# Side-chain edits in a minibinder against a bacterial protein-tyrosine-phosphatase

A phenylalanine on a target loop, flanked by charged residues, was the most distinctive feature of the binding site. The target was a protein-tyrosine-phosphatase from a Gammaproteobacteria bacterium, and the binder was a 64-residue minibinder. Every structure and binding outcome described here was computed, with nothing measured experimentally.

Target sequence: MKPIKVMFVCMGNICRSPTAHGIFQNLLDEAKLSSQILVESSGTTGYHSGESPDHRACSTAIQAGVNLSSLRAQQITSKDYLEQAYILAMDCTNLSNLLCQCPDEYKEKIRLLLDYHPDKFLTEVPDPYYGGDKGFEKVFEMLQVACVELLTKIKQNHQL

Starting binder sequence: NKNKIKFELVFKYMRLVRKRYRQVEEEVKKGIDKKAKEKELKILEKMFDILKEILKKLKKNFQN

Co-folded model of the target and the binder:
């Protein structure tokens, strides 16, 4: 059986999407689903390709037991649109950029991550890059809640 | 391009509605004009639902 592939996407892949990636990996490990569900993250741009996640994102994540240190930034590729079962954008700009690049037959798999968040008024994960440390904490909490609900939905969709 | 502008406009209004909703929610919590403010919350919720439906339609019709 081929594993289910999930990709989190923001602009640079150094703040929001690697945080979601690390959170989701921990959830998969705890649920013993890491061989059935594979998680990746990427950026809509390649500007930071090869870079480690932002140190503030790393610091916030490690306080909650999530280690981002092995993750490296990459840009989404055309192969990702074919192979990923779920492509999860952080904000409006990410979503529209992905929809512009994506072949029509794959556009349905591109959604906002916060579509899975139970608060109906939350639609976007804000970019914390230019904010203070509280911005990173708020982003982390949003991502954690959404990732739990995302995993629940993936398990339902694939009868795991 | 026009699809991107429409997306951005819908998200702009969604952010404004959310901001107002949270502000009014705090006022209700403090007991300020509770009956009138609860009506406003329902209106804001309906506005948000309409914006989400518009977003769904824009996504389906998105062209490169």
């Amino acid at each position: 059986m081929k594993p289910i592939k999930v990709m989190f996407v923001c602009m640079g892949n150094i703040c929001r999407s690697p945080t979601a990636h690390g959170i989701f990996q921990n959830l998969l490990d705890e649920a013993k689903l890491s061989s059935q569900i594979l998680v990746e993250s990427s950026g809509t741009t390649g500007y930071h390709s090869g870079e480690s996640p932002d140190h503030r994102a790393c610091s916030t994540a490690i306080q909650a037991g999530v280690n981002l240190s092995s993750l490296r930034a990459q840009q989404i590729t055309s192969k990702d649109y074919l192979e990923q079962a779920y492509i999860l954008a952080m904000d409006c700009t990410n979503l529209s950029n992905l929809l512009c690049q994506c072949p029509d037959e794959y556009k349905e798999k591109i959604r906002l991550l916060l579509d899975y968040h139970p608060d109906k008024f939350l639609t976007e994960v804000p970019d914390p890059y230019y904010g203070g440390d509280k911005g990173f904490e708020k982003v982390f909490e949003m991502l954690q809640v959404a990732c739990v609900e995302l995993l629940t939905k993936i398990k339902q969709n694939h009868q795991l | 391009n026009k699809n991107k502008i429409k997306f951005e406009l819908v998200f702009k209004y969604m952010r404004l509605v959310r901001k107002r909703y949270r502000q009014v929610e705090e006022e209700v919590k403090k007991g300020i004009d509770k009956k009138a403010k609860e009506k406003e919350l329902k209106i804001l919720e309906k506005m948000f639902d309409i914006l989400k439906e518009i977003l769904k339609k824009l996504k389906k019709n998105f062209q490169n």

Two binder helices met the target loop from D119 to E124, while both ends of the binder lay near a target helix bearing L95, S96, L99 and C100. Each variant was compared with the baseline, the best design up to that point. Residues below belong to the binder unless assigned to the target.

## The rim of the interface

The first variant, R to I at position 22 with E to Y at position 45, was predicted to bind more weakly. R22 on helix 1 had formed a salt bridge with target D119, and E45 on helix 2 with target K120. Isoleucine made no lasting contact, while tyrosine rested against target K120 and F121. Losing the bridges may have contributed, though neither edit was isolated.

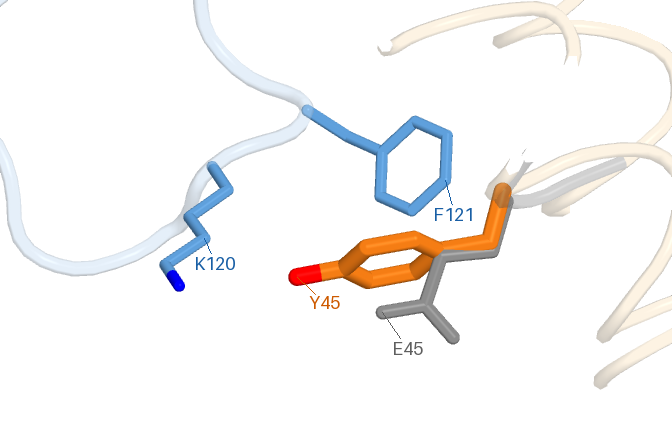
E to Y at position 45, with the old side chain in gray, the new one in orange, and target K120 and F121 in blue. Here and below, any dashes link polar atoms that lie close in one sampled model; the description keeps to bonds found in a majority of the models.

K to T at position 4 with K to Y at position 52 left predicted affinity about the same. The shorter threonine lost a hydrogen bond to target N97, while tyrosine gained one to target D115, possibly an even trade.

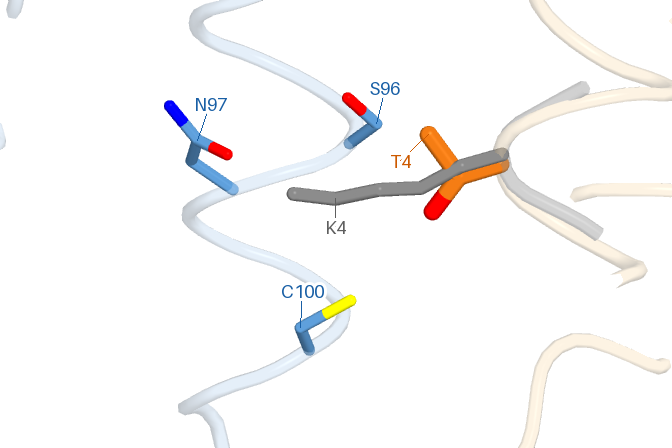
K to T at position 4, beside target S96, N97 and C100.

## The target loop and the binder's tail

Combining R to N at position 18, K to Y at position 59, F to V at position 62 and N to V at position 64 gave much lower predicted affinity. N18 only grazed target F121, where arginine had reached both target F121 and L122. Y59 kept lysine's contacts, but in the binder's tail V62 lost target S96, L99 and C100, and V64 disengaged. The smaller side chains probably left nonpolar surface uncovered.

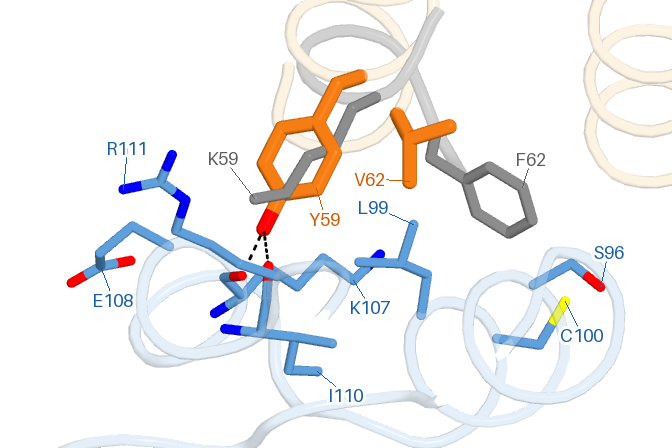
K to Y at position 59 and F to V at position 62, near target L99, C100, K107 and I110.

R to Y at position 18 with Y to M at position 21 underperformed severely in silico. Both original helix 1 residues had leaned on target F121. The variant could not be placed reliably on the target, so no new contacts were available to explain the loss.

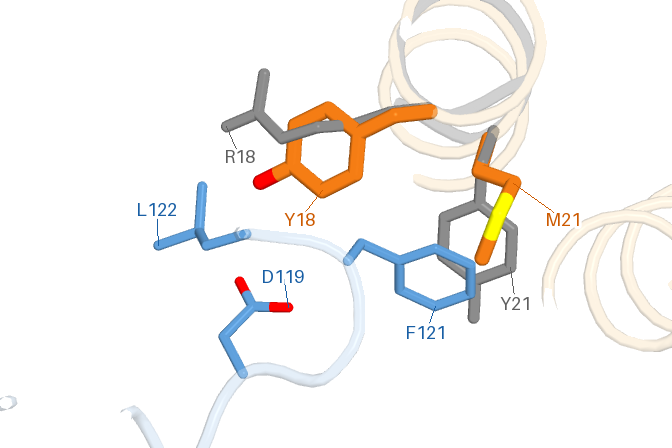
R to Y at position 18 and Y to M at position 21, overlaid on the earlier design's pose with target D119, F121 and L122.

K to R at position 56 made no appreciable difference to predicted binding. Neither side chain at this helix 2 position engaged the target consistently.

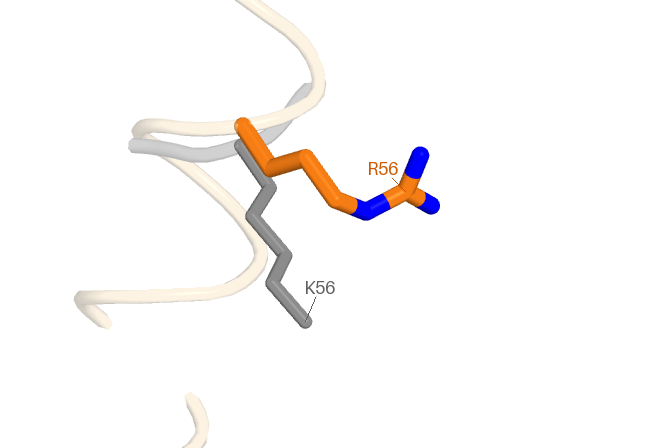
K to R at position 56, with no target residue near enough to draw.

F to H at position 48 was level with the baseline by the score. Phenylalanine had lain against target F121 and T123; histidine lay against target K120 and F121 and hydrogen-bonded to that lysine's backbone. E45 lost its salt bridge, perhaps offsetting the new bond.

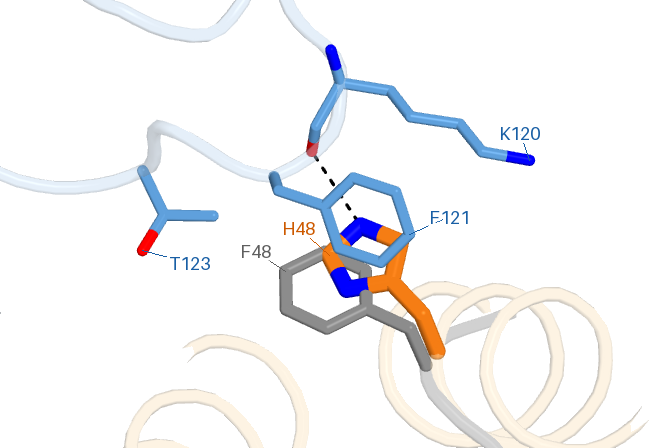
F to H at position 48, with target K120, F121 and T123.

A variant with E to D at position 8, M to Q at position 14, R to E at position 18 and F to I at position 62 was predicted to bind far more weakly. D8 and E18 gained hydrogen bonds to target S96 and T123, respectively, but Q14 scarcely reached target T123, I62 lost target S96, and N64 released target C100. Placing glutamate near the target's acidic loop residues may also have been costly.

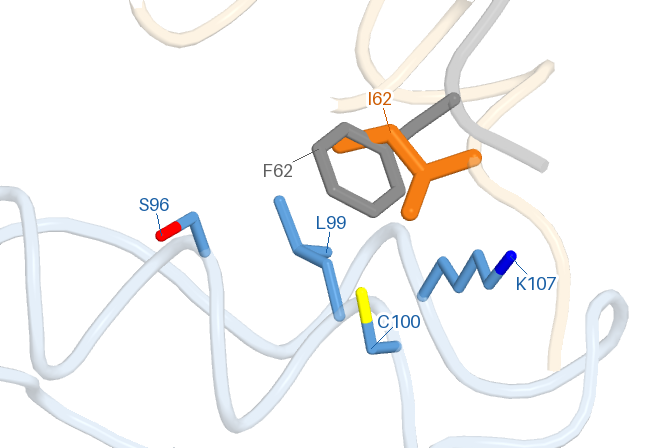
F to I at position 62, with target S96, L99, C100 and K107.

## Around target K120 and the middle of the site

E to S at position 45 was predicted to improve binding and became the baseline. Glutamate's salt bridge to target K120 and its contact with target F121 gave way to hydrogen bonds with that lysine, including one from the serine backbone. A small polar residue apparently fitted better against this loop.

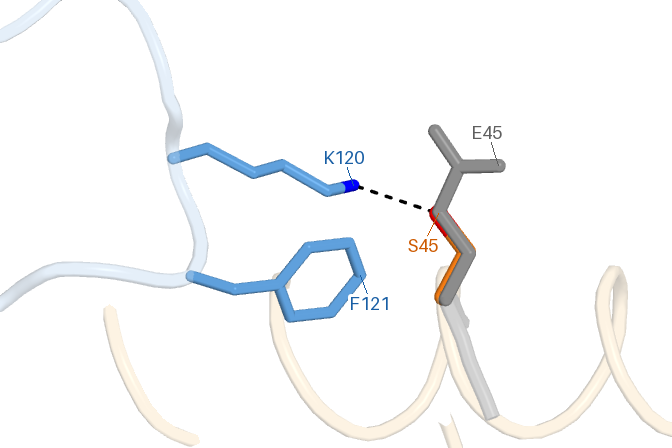
E to S at position 45, beside target K120 and F121.

F to V at position 48 was inferior by the score. The ring had spanned target K120, F121 and T123, whereas valine missed the threonine. Histidine had missed it too without penalty, suggesting that a flat ring or an added hydrogen bond supplied what valine lacked.

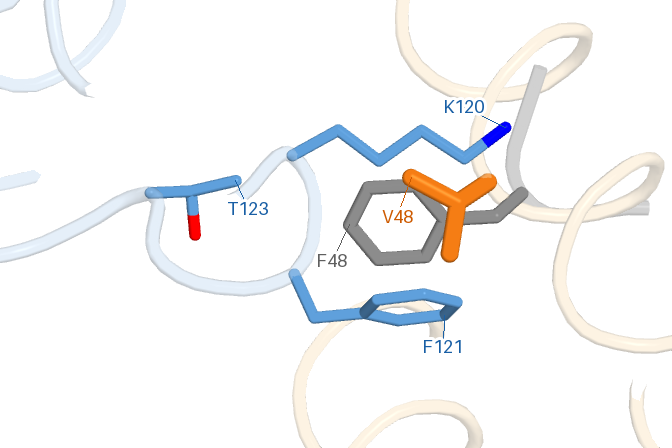
F to V at position 48, with target K120, F121 and T123.

Predicted affinity was far lower with F to V at position 11 and R to Q at position 22. F11 had stretched from helix 1 across target C92, L112 and E124, of which valine reached only the cysteine. Glutamine lost arginine's contacts with target D119 and F121. Either loss could have driven the decline.

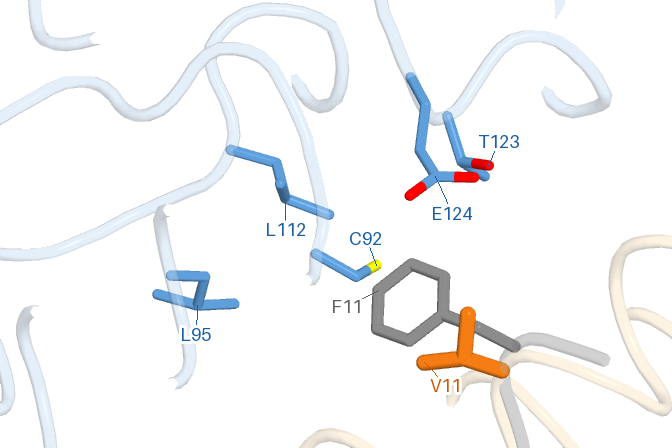
F to V at position 11, among target C92, L95, L112, T123 and E124.

Together, D to S at position 49, K to V at position 52, K to D at position 60 and Q to H at position 63 were predicted to impair binding greatly. Target K120 lost its salt bridge with D49 and its backbone hydrogen bond with K52, and position 60 no longer brushed target E108. A new hydrogen bond from H63 to target D104 seemed insufficient compensation.

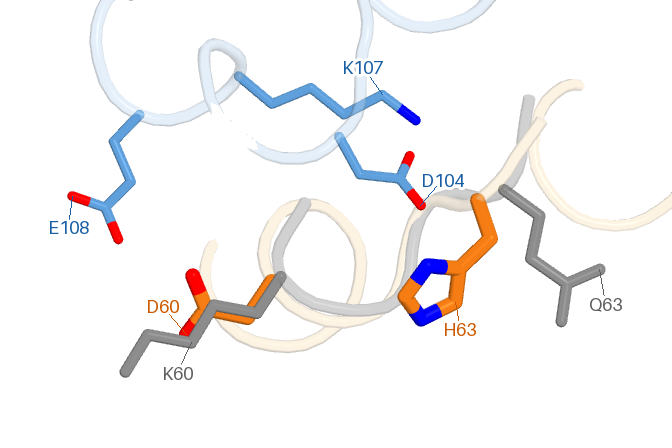
Q to H at position 63 and K to D at position 60, near target D104, K107 and E108.

## The helical patch around target L99

K to A at position 4 with F to I at position 7 outperformed the baseline in silico, and both edits were carried forward. Alanine gave up the hydrogen bond to target N97, and isoleucine only skimmed target L95 and L99, where phenylalanine had rested. Elsewhere, N1 met target C100 and K52 formed a salt bridge with target D115. Less bulk early in helix 1 may have let the binder settle differently, but the local contacts did not explain the gain.

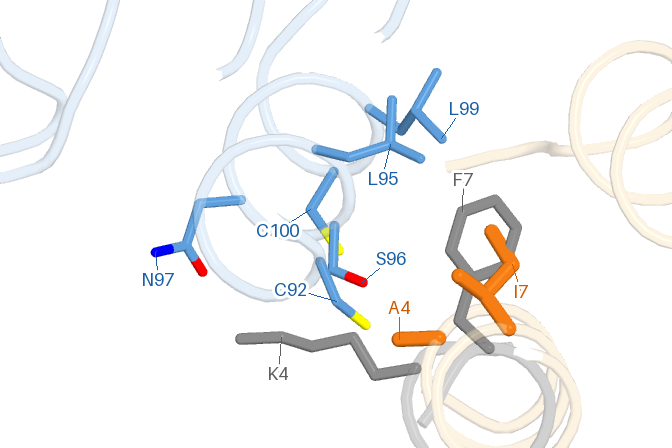
F to I at position 7 and K to A at position 4, facing target L95, S96, N97 and L99.

The variant carrying I to L at position 7, R to Q at position 22, S to E at position 45 and F to L at position 62 was far inferior by the score. L7 made fuller contact with target L95 and S96. However, Q22 detached from the target loop, E45 lacked serine's hydrogen bonds to target K120, and L62 no longer covered target C100. Both ends of the interface had plausibly suffered.

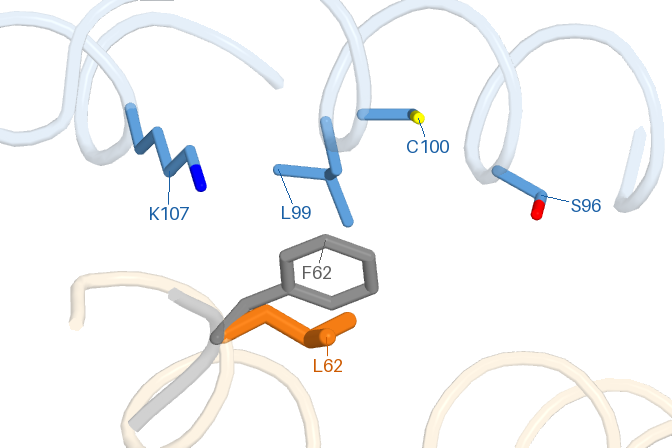
F to L at position 62, with target S96, L99, C100 and K107.

## Helix 2 and the two ends of the site

On this baseline, K to R at position 56 again left predicted affinity essentially unchanged. The charge was conserved, and the position still had no stable partner on the target.

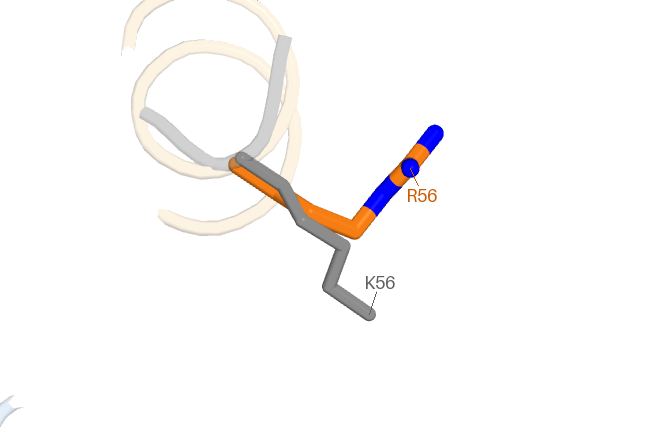
K to R at position 56, with no target residue within drawing range.

R to L at position 18 with F to V at position 62 was predicted to bind much more weakly. Leucine still touched target F121 but could not reproduce arginine's hydrogen bond to its backbone. Valine retained target L99 but lost target C100, and K52 lost its bridge to target D115. Nonpolar character alone appeared inadequate at one or both positions.

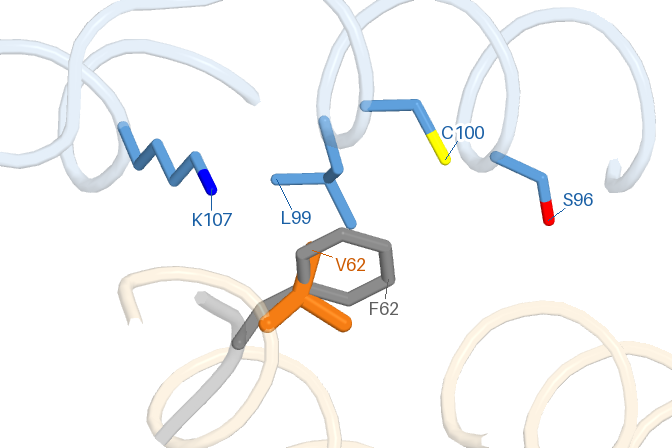
F to V at position 62, with target S96, L99, C100 and K107.

F to H at position 48, now alongside S45, performed on a par with the baseline in silico. Histidine again exchanged contact with target T123 for a hydrogen bond to the backbone of target K120, while M14 regained target T123.

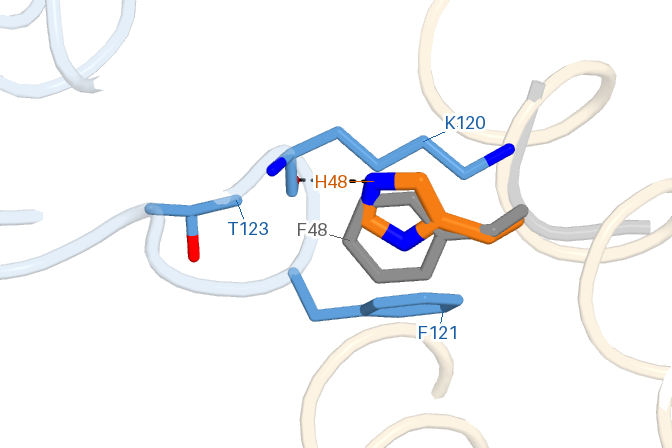
F to H at position 48, beside target K120, F121 and T123.

R to M at position 18, D to E at position 49, F to E at position 62 and N to S at position 64 jointly lowered predicted affinity by a large margin. M18 lost the hydrogen bond to target F121, E49 the salt bridge to target K120, and S64 the hydrogen bonds to target C102 and K107. E62 formed a salt bridge with target K107 but abandoned target L99 and C100, probably a poor exchange for aromatic packing.

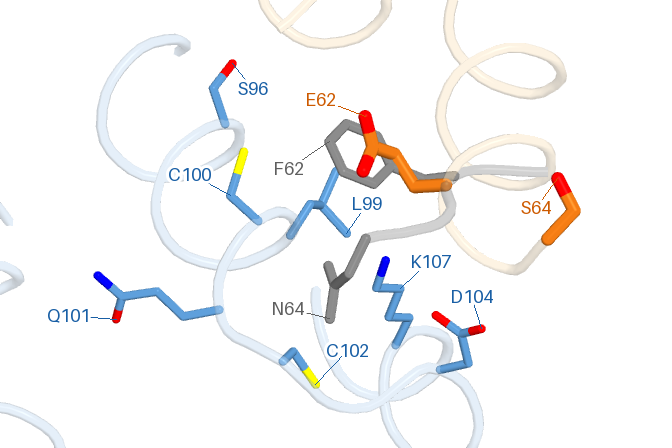
F to E at position 62 and N to S at position 64, near target L99, C100, C102, D104 and K107.

A variant with K to D at position 19, R to Y at position 22, F to H at position 48 and K to R at position 56 was predicted to bind more tightly and became the baseline. Y22 replaced the salt bridge to target D119 with a hydrogen bond, and its ring reached target L122 as well as F121. H48 bonded to the backbone of target K120, while positions 19 and 56 made no persistent contact. Because the edits at 48 and 56 had been neutral alone, tyrosine was a likely contributor, although a charge effect from D19 or a joint effect remained possible.

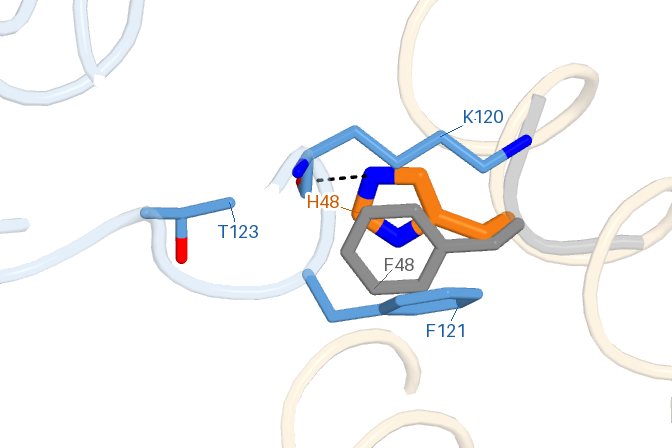
F to H at position 48, with target K120, F121 and T123.

## The whole interface

That variant was the best overall and was predicted to bind far more tightly than the starting design, with a confidently modelled interface. It differed from the start in carrying A4, I7, D19, Y22, S45, H48 and R56.

Final binder sequence: NKNAIKIELVFKYMRLVRDRYYQVEEEVKKGIDKKAKEKELKILSKMHDILKEILRKLKKNFQN

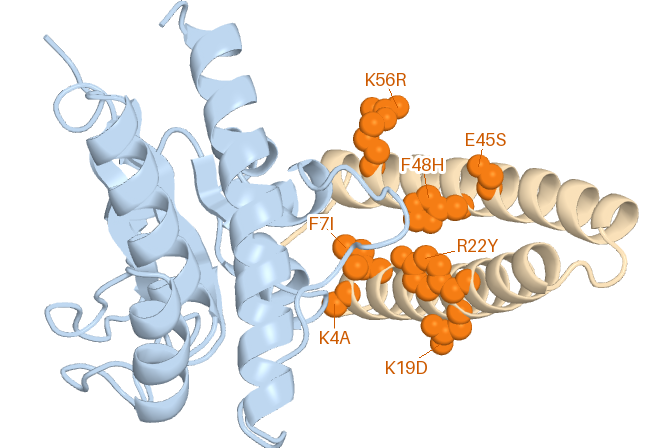
The final complex, with the target in pale blue, the binder in pale orange, and side chains that differ from the start as orange spheres.

The predictions favored surrounding target F121 with R18, Y21, Y22 and a ring at position 48, either phenylalanine or histidine. They also favored polar partners for the nearby charges: tyrosine or arginine at 22 for target D119, a small serine at 45 and aspartate at 49 for target K120, and lysine at 52 for target D115. R15 paired with target E124 but was never varied. Elsewhere, the preferred designs kept large aromatics, F11 against target C92 and L112 and F62 against target L99 and C100, along with a hydrogen-bonding N64 and smaller side chains at 4 and 7.

The clearest choices to avoid, each compared in isolation, were valine at 48 and glutamate in place of serine at 45. Every variant that replaced F11, R18, Y21, D49 or F62 had much lower predicted affinity, and those with isoleucine or glutamine at 22 also underperformed in silico, though these edits always came with others. In several such combinations, new polar contacts did not make up for lost packing and existing bonds.